# Design review: a minibinder for a glutamine amidotransferase type-2 domain

The target was Glutamine amidotransferase type-2 domain-containing protein.

Target sequence: MCGLFAARSKQELIELSKSNIHRGSRTHSVSTFKNGHVTIHKFTGAFDATNVPDSADFYICHVQAPTGTSAQAHPAIVTIEENGQLHDSHVWHNGILKDHYMKKQSQDWDTAHIAEAICYGKLNELDGTFACFHFINGHLRVFRNEISPLFMSEDGTSFSSTRTILTPEHVEPNKVFNIDLKTFKMSIVNEFKTLENPYFFM

Starting binder sequence: GLKREFRKLIREIKKKDPEKLKYFREFVNSGKMSAEEVINELLELQVEYDVEFDLKKLRRMMKKYTPEEVKEMIKEVLNEVLS

Backbone model:
């Protein structure tokens, strides 16, 4: 499966990569946040620490599995029009939406569909699995349903698909958290339900 | 029991995509996955391939074990089915 990890520093991001690098070698991306803006760098092949910029306020890395239905590097970016203005909705995603659900949607790529769906308040309708970061209009958010794991540091500054010593805690599922990019304080801005949950999260 | 139910589920996934199941086994055998991760990745595969399965029964049975015991059962079944 793919790997999704994030940190405030290059050193921490590289440390998190060690627990996620085996999750994918087809493509990877490094996205940096500085002064409320995102810069996205997409690469072919396995994660390479030399591709991580030296300075940013926050980093998100996605590593893509060698097998799968989509070969597109993250994030997905969908342009949303609101009040005559265009906004780019960005989603980094670990998980998969069901094929029969996706066949009914206008987007071909499930991650692109999530980038659209969150903007229209449709997270309750998503049929599948997801752990995501979302960025639009300077607002960074994190969320997962009950199925897809995402782990975090106690202080909310590091994230990983794989539990690590740096990321021992679960992100609480079924809630959308805003991450303040100056303080890294997380606050709930929305709630949703997992459409189907066959597991207990123990 | 629970191991038998995992065997049924994993065999159905194997019919749909044996290569992804081999990748999952490799990842599980690496020792880097927590028990929660192993369980969730198996469900993601069930969801991806829309395998029909009595998931309420599976959930009820899993409550009788620790997450680590469940992880070991899944690992054993993966190695068995893909041997």
């Amino acid at each position: 499966m793919c790997g999704l990890f994030a940190a405030r520093s290059k050193q921490e991001l590289i440390e998190l990569s060690k627990s996620n690098i085996h999750r994918g070698s087809r493509t990877h991306s490094v996205s940096t946040f500085k002064n409320g803006h995102v810069t996205i760098h997409k690469f072919t092949g396995a994660f390479d620490a030399t591709n991580v910029p030296d300075s940013a306020d926050f980093y998100i890395c996605h590593v893509q599995a060698p097998t799968g239905t989509s070969a597109q590097a993250h994030p997905a970016i969908v342009t949303i029009e609101e009040n005559g203005q265009l906004h780019d909705s960005h989603v980094w995603h670990n998980g998969i939406l069901k094929d029969h659900y996706m066949k009914k949607q206008s987007q071909d790529w499930d991650t692109a569909h999530i980038a659209e769906a969150i903007c229209y308040g449709k997270l309750n309708e998503l049929d599948g699995t997801f752990a995501c970061f979302h960025f639009i209009n300077g607002h960074l958010r994190v969320f997962r349903n009950e199925i897809s794991p995402l782990f975090m540091s106690e202080d909310g500054t590091s994230f990983s698909s794989t539990r690590t010593i740096l990321t021992p805690e679960h992100v609480e599922p079924n809630k959308v958290f805003n991450i303040d990019l100056k303080t890294f304080k997380m606050s709930i801005v929305n709630e949703f339900k997992t459409l189907e949950n066959p597991y207990f999260f123990m | 029991g629970l191991k038998r139910e995992f065997r049924k589920l994993i065999r159905e996934i194997k019919k749909k995509d044996p290569e992804k199941l081999k990748y999952f086994r490799e990842f599980v055998n690496s020792g880097k996955m927590s028990a929660e991760e192993v369980i969730n990745e198996l469900l993601e595969l069930q969801v991806e391939y829309d395998v029909e399965f009595d998931l309420k029964k599976l959930r009820r049975m899993m409550k009788k074990y620790t997450p680590e015991e469940v992880k070991e059962m899944i690992k054993e079944v993966l190695n068995e089915v893909l041997s």

All structures and binding effects here were computed, and only experiments could confirm them.

## Trial 1: L42A

The swap L42A, in the binder's third helix, left predicted binding about the same. Neither leucine nor alanine made a lasting contact with the target. The neighbouring binder residue E41 lost its salt bridge to target R23 at no evident cost. The starting design remained the running best.

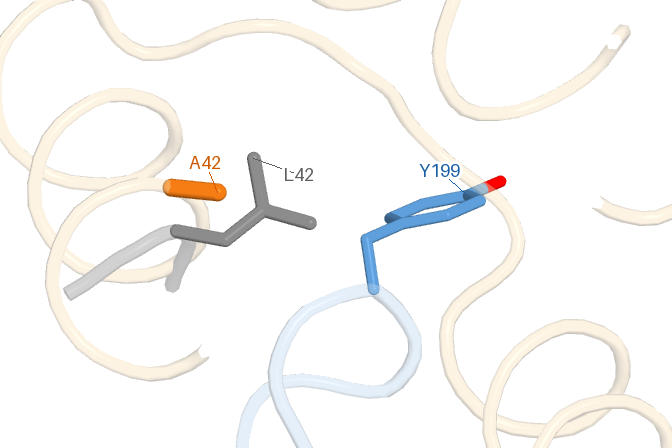
L42A near target Y199, with the old side chain in gray, the new one in orange and the target in blue. Throughout, dashed lines are the polar contacts of just the one model drawn; some don't hold up in repeat predictions, and the text doesn't count them.

## Trial 2: F27M

F27M, in the second helix, gave a large predicted gain and became the running best. Phenylalanine had rested against target H22, whereas methionine reached both H22 and M1. The binder also shifted: its K20 and Y23 met target T67, its M33 met target M1, and its E37 lost a hydrogen bond to target T162. A flexible side chain may have let this helix settle more closely than the rigid ring allowed.

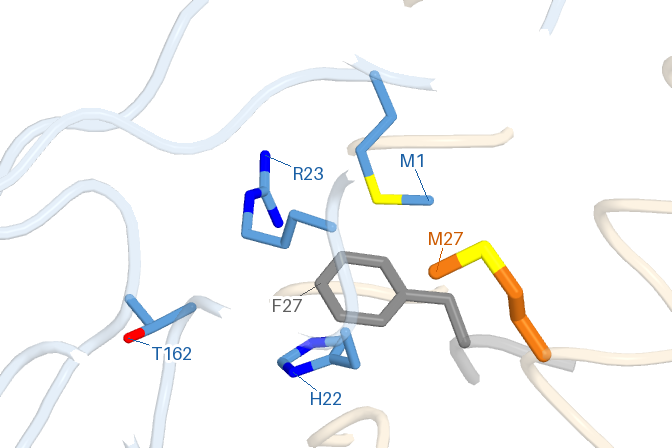
F27M with target M1, H22, R23 and T162.

## Trial 3: E52D

Shortening a binder loop residue with E52D made no appreciable difference to predicted binding, and the swap was dropped. Glutamate had lain against target F201 and M202. Aspartate kept the charge but had no steady partner, and the binder moved. Those contacts with the target's tail were apparently dispensable.

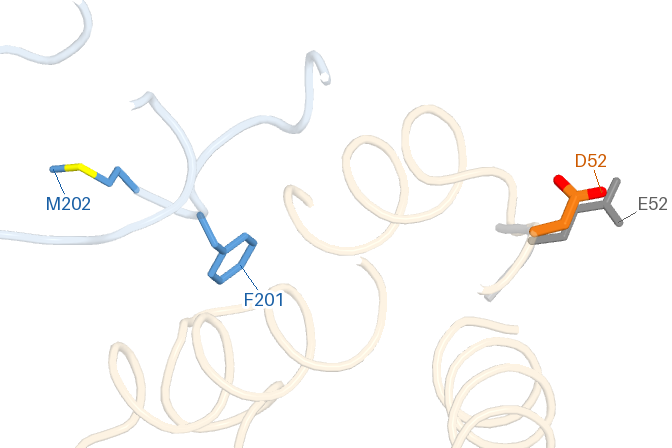
E52D beside target F201 and M202.

## Trial 4: D50G

D50G, in the same loop, was predicted to destabilize the complex and was not kept. Aspartate had formed a salt bridge with target K98, while glycine held no regular contact. Losing the charge pair was the likeliest cause, although a looser loop could also have contributed.

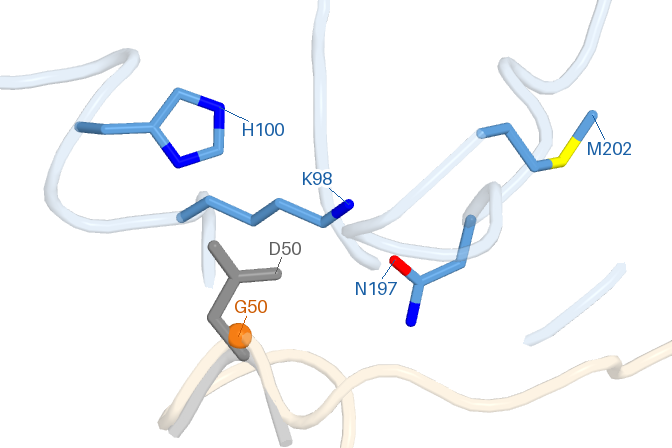
D50G with target K98, H100, N197 and M202.

## Trial 5: L43T

With L43T in the third helix, the design was a better predicted binder and took over as the running best. Leucine had lacked a steady contact in the F27M design, but threonine sat against target F200. The binder repositioned, its E48 forming a backbone-to-backbone hydrogen bond with target D99 and its D50 touching target H100. The benefit may have come from this wider adjustment as well as from the smaller side chain's own contact.

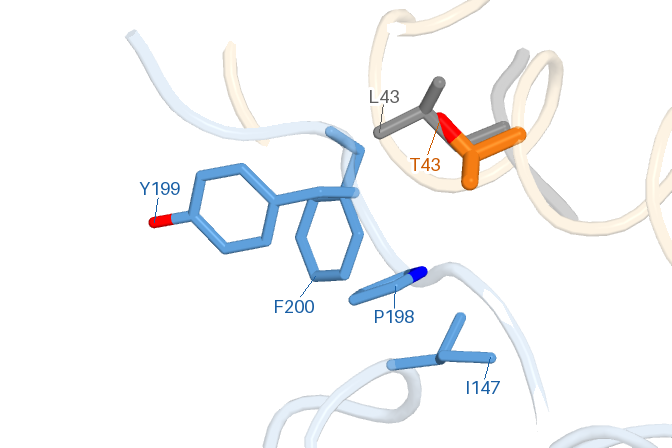
L43T among target I147, P198, Y199 and F200.

## Trial 6: Y23N

A predicted loss followed from Y23N in the second helix, so tyrosine stayed. It had contacted target P66 and T67, whereas asparagine reached only T67. Binder M27 also parted from target H22, binder E44 stopped packing against target T129, and binder D50 lost its hydrogen bond to target H100. Asparagine was probably too short to stand in for the ring against this target loop.

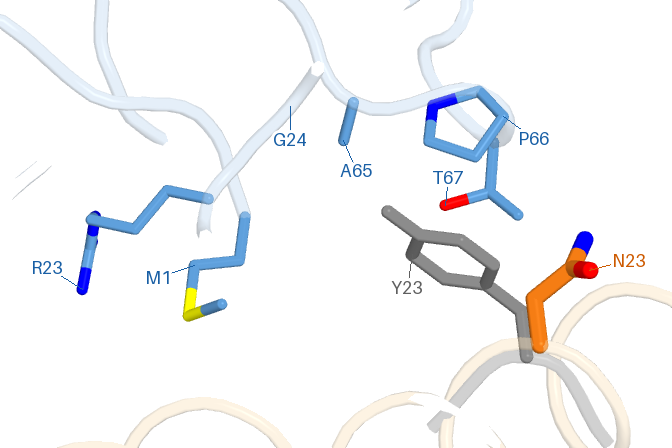
Y23N with target M1, R23, G24, A65, P66 and T67.

## Trial 7: N40Y

N40Y, in the third helix, was predicted to be roughly neutral and was not carried forward. Tyrosine preserved asparagine's contact with target P149 and added a hydrogen bond to target H170. Binder E36 and V47 picked up target F151 and I147, respectively. However, binder V47 left target K98, binder E48 lost its backbone bond to target D99, and binder D50 no longer leaned on target H100. These changes may have cancelled out.

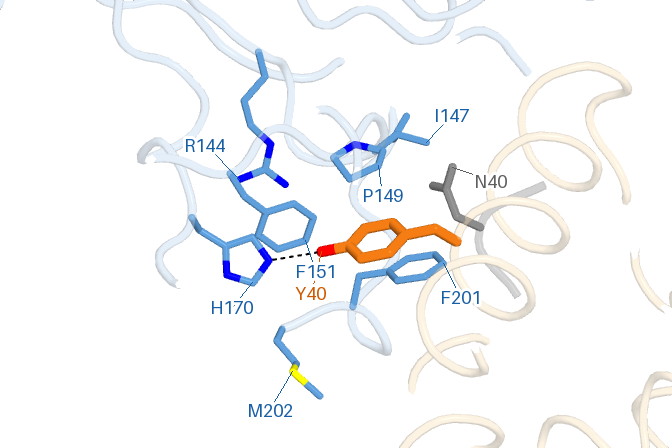
N40Y with nearby target residues, including I147, P149, F151 and H170.

## Trial 8: D50E

Predicted binding held level with the loop swap D50E, leaving the running best unchanged. Like aspartate, glutamate formed a salt bridge with target K98 and a hydrogen bond with target H100, and it lay near the like charge of target E196. Packing on H100 was lost, as was binder E48's backbone bond, and binder V47 traded target K98 and G128 for I147. Read alongside D50G, this suggested that the negative charge mattered more than side-chain length.

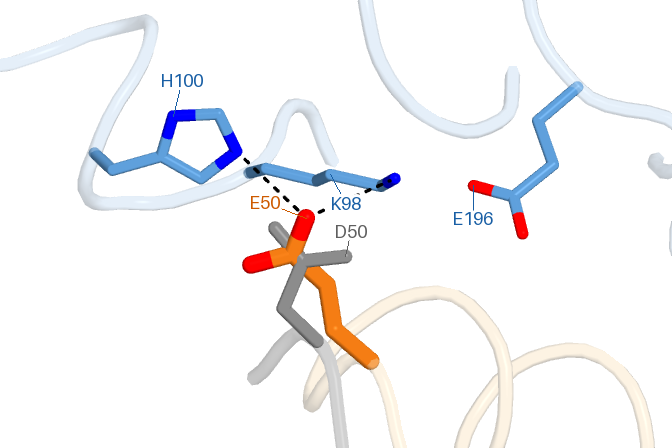
D50E beside target K98, H100 and E196.

## Trial 9: E48D

E48D, near the end of the third helix, produced a large predicted loss and was discarded. Glutamate had lain against target I96 and bonded through its backbone to target D99. With aspartate, the binder could not be placed reliably on the target, so there were no new contacts to explain the result.

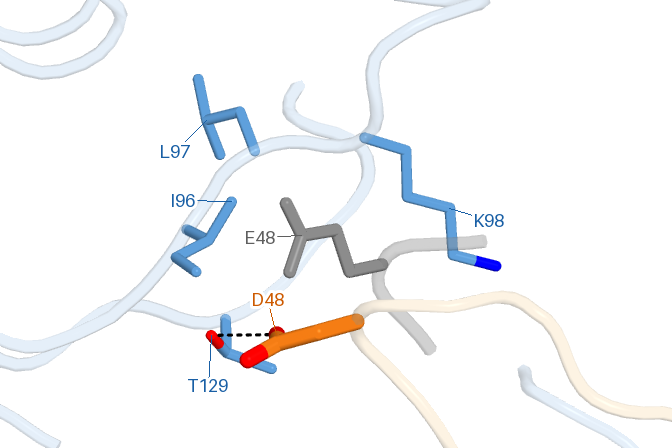
E48D with target I96, L97, K98 and T129.

## Trial 10: E48G

E48G, at the same position, was predicted to stabilize the complex and became the running best. Glycine gave up the backbone bond to target D99 and only grazed target I96, L97, K98 and T129. Elsewhere, binder K20 and Y23 gained contact with target M1, and Y23 hydrogen-bonded to the backbone of target H22. Binder M33 left target M1, and binder V47 left target K98 and G128.

One reading that fitted both swaps was that a carboxylate sat poorly beside the hydrophobic target I96. Glutamate may have been long enough to turn its charge away, aspartate too short, and glycine free of the problem.

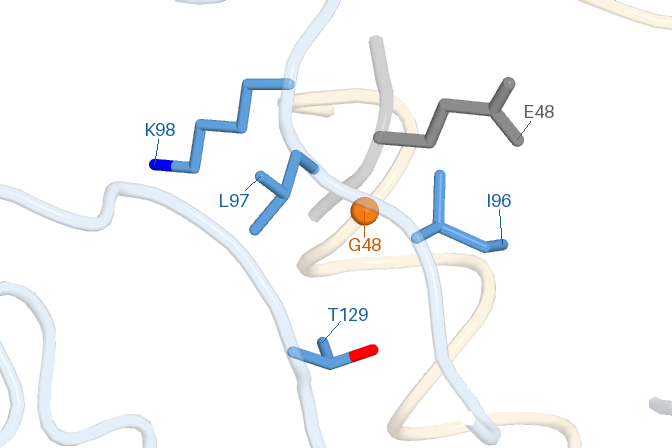
E48G with target I96, L97, K98 and T129.

## Trial 11: K32I

K32I, in the loop before the third helix, brought neither a predicted gain nor a loss and was set aside. Both lysine and isoleucine rested on target H22, so that contact did not appear to need a charge. Binder M33 regained target M1 as binder K20 lost it, and binder M27 separated from target R23.

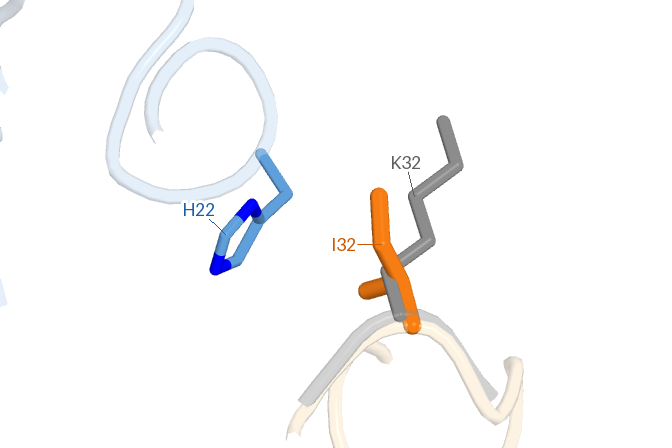
K32I next to target H22.

## Trial 12: K63E

Reversing a charge in the fourth helix with K63E gave an equivalent predicted binder, and the running best stood. Neither side chain engaged the target consistently, which probably explained the tolerance.

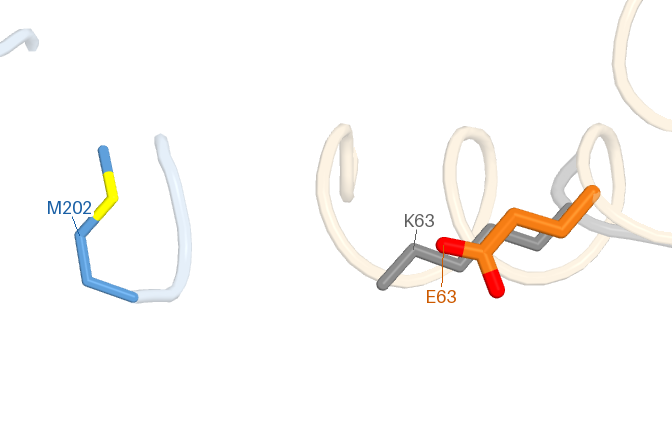
K63E with target M202.

## Trial 13: Y23E

Y23E left the predicted stability of the complex essentially unchanged and was not adopted. In the running best, tyrosine had touched target M1, R23, A65, P66 and T67 and hydrogen-bonded to the backbone of target H22 and G24. Glutamate still reached P66 and T67, and it bonded to T67 and to the backbone of both M1 and T67. Binder E41 lost its own bond to the target M1 backbone. Unlike asparagine, glutamate seemed to have the reach and polar partners to make up for the ring.

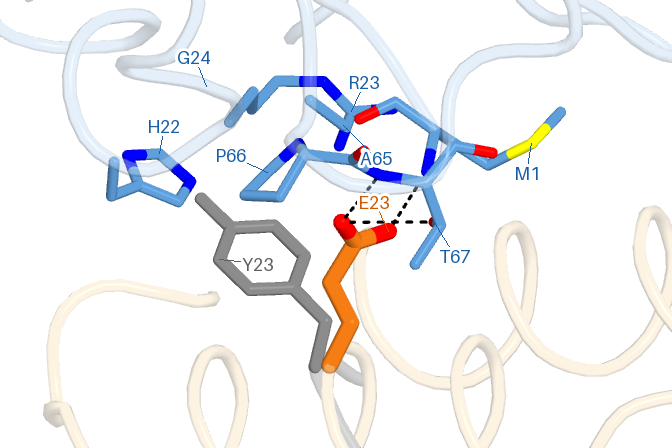
Y23E among target M1, H22, R23, G24, A65, P66 and T67.

## Trial 14: D50L

The loop swap D50L made a far poorer predicted binder, so aspartate was retained. It had both packed and formed a salt bridge with target K98, which leucine merely brushed. Binder M27 also lost target R23. As with glycine, the missing charge pair was a plausible cause, and a hydrophobic group in these polar surroundings may have added a penalty.

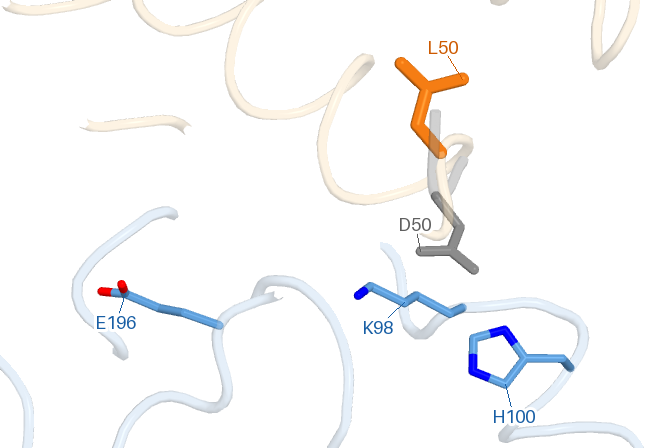
D50L beside target K98, H100 and E196.

## Trial 15: F24R

F24R, in the second helix, was predicted to destabilize the complex and did not replace the running best. Phenylalanine had scarcely reached target M1. Arginine settled against it, but binder M27 lost its own contact there. Arginine may have displaced a better-suited hydrophobic partner for the target's methionine.

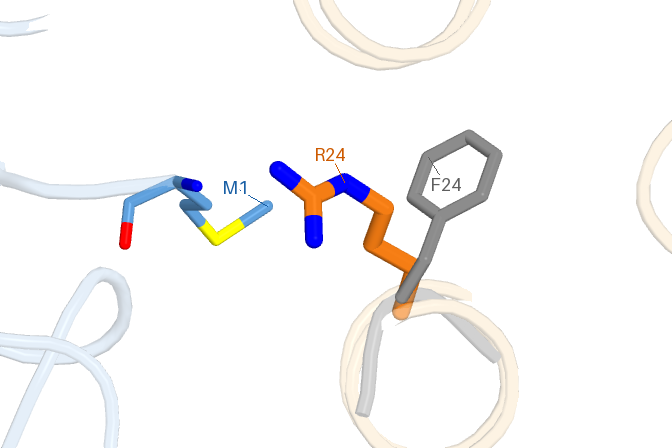
F24R next to target M1.

## The overall best design

The best design came from trial 10 and carried F27M, L43T and E48G. It was a far better predicted binder than the start, and its interface was modelled with confidence.

Final binder sequence: GLKREFRKLIREIKKKDPEKLKYFREMVNSGKMSAEEVINELTELQVGYDVEFDLKKLRRMMKKYTPEEVKEMIKEVLNEVLS

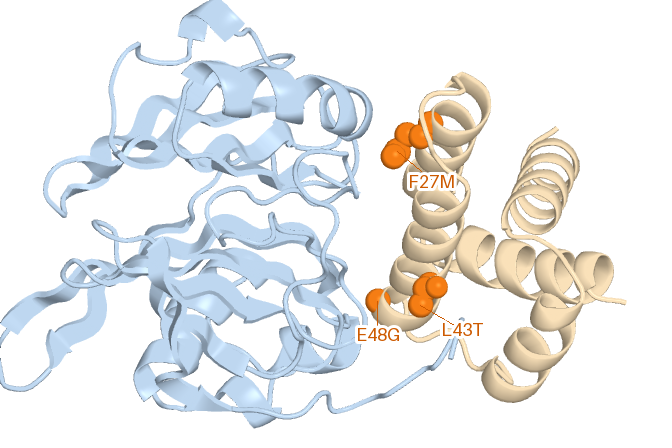
The final complex, with the target in pale blue, the binder in pale orange and the changes F27M, L43T and E48G as orange spheres.

## What the predictions favored for this target

The binder's third helix carried much of the modelled interface through acidic side chains. Its E36 paired with target R163, its E37 and E41 paired with target R23, and its E44 hydrogen-bonded to target T129 and S148. Binder L45, V47 and Y49 added packing against target M1, I147 and I96, respectively, while binder L55 and R59 met the target's tail. None of these positions was swapped, so their importance was inferred from contacts alone.

Among the binder positions tested, the predictions favored a flexible methionine at 27 against target M1, threonine over leucine at 43 beside target F200, and glycine at 48 near target I96. Position 50 needed an acid, of either length, facing target K98. Position 23 did best with tyrosine or glutamate, both of which reached target P66 and hydrogen-bonded to the target backbone. Positions 32, 40, 42, 52 and 63 tolerated the swap tried at each without a predicted gain.

The predictions argued against glycine or leucine at binder position 50, aspartate at 48, asparagine at 23 and arginine at 24.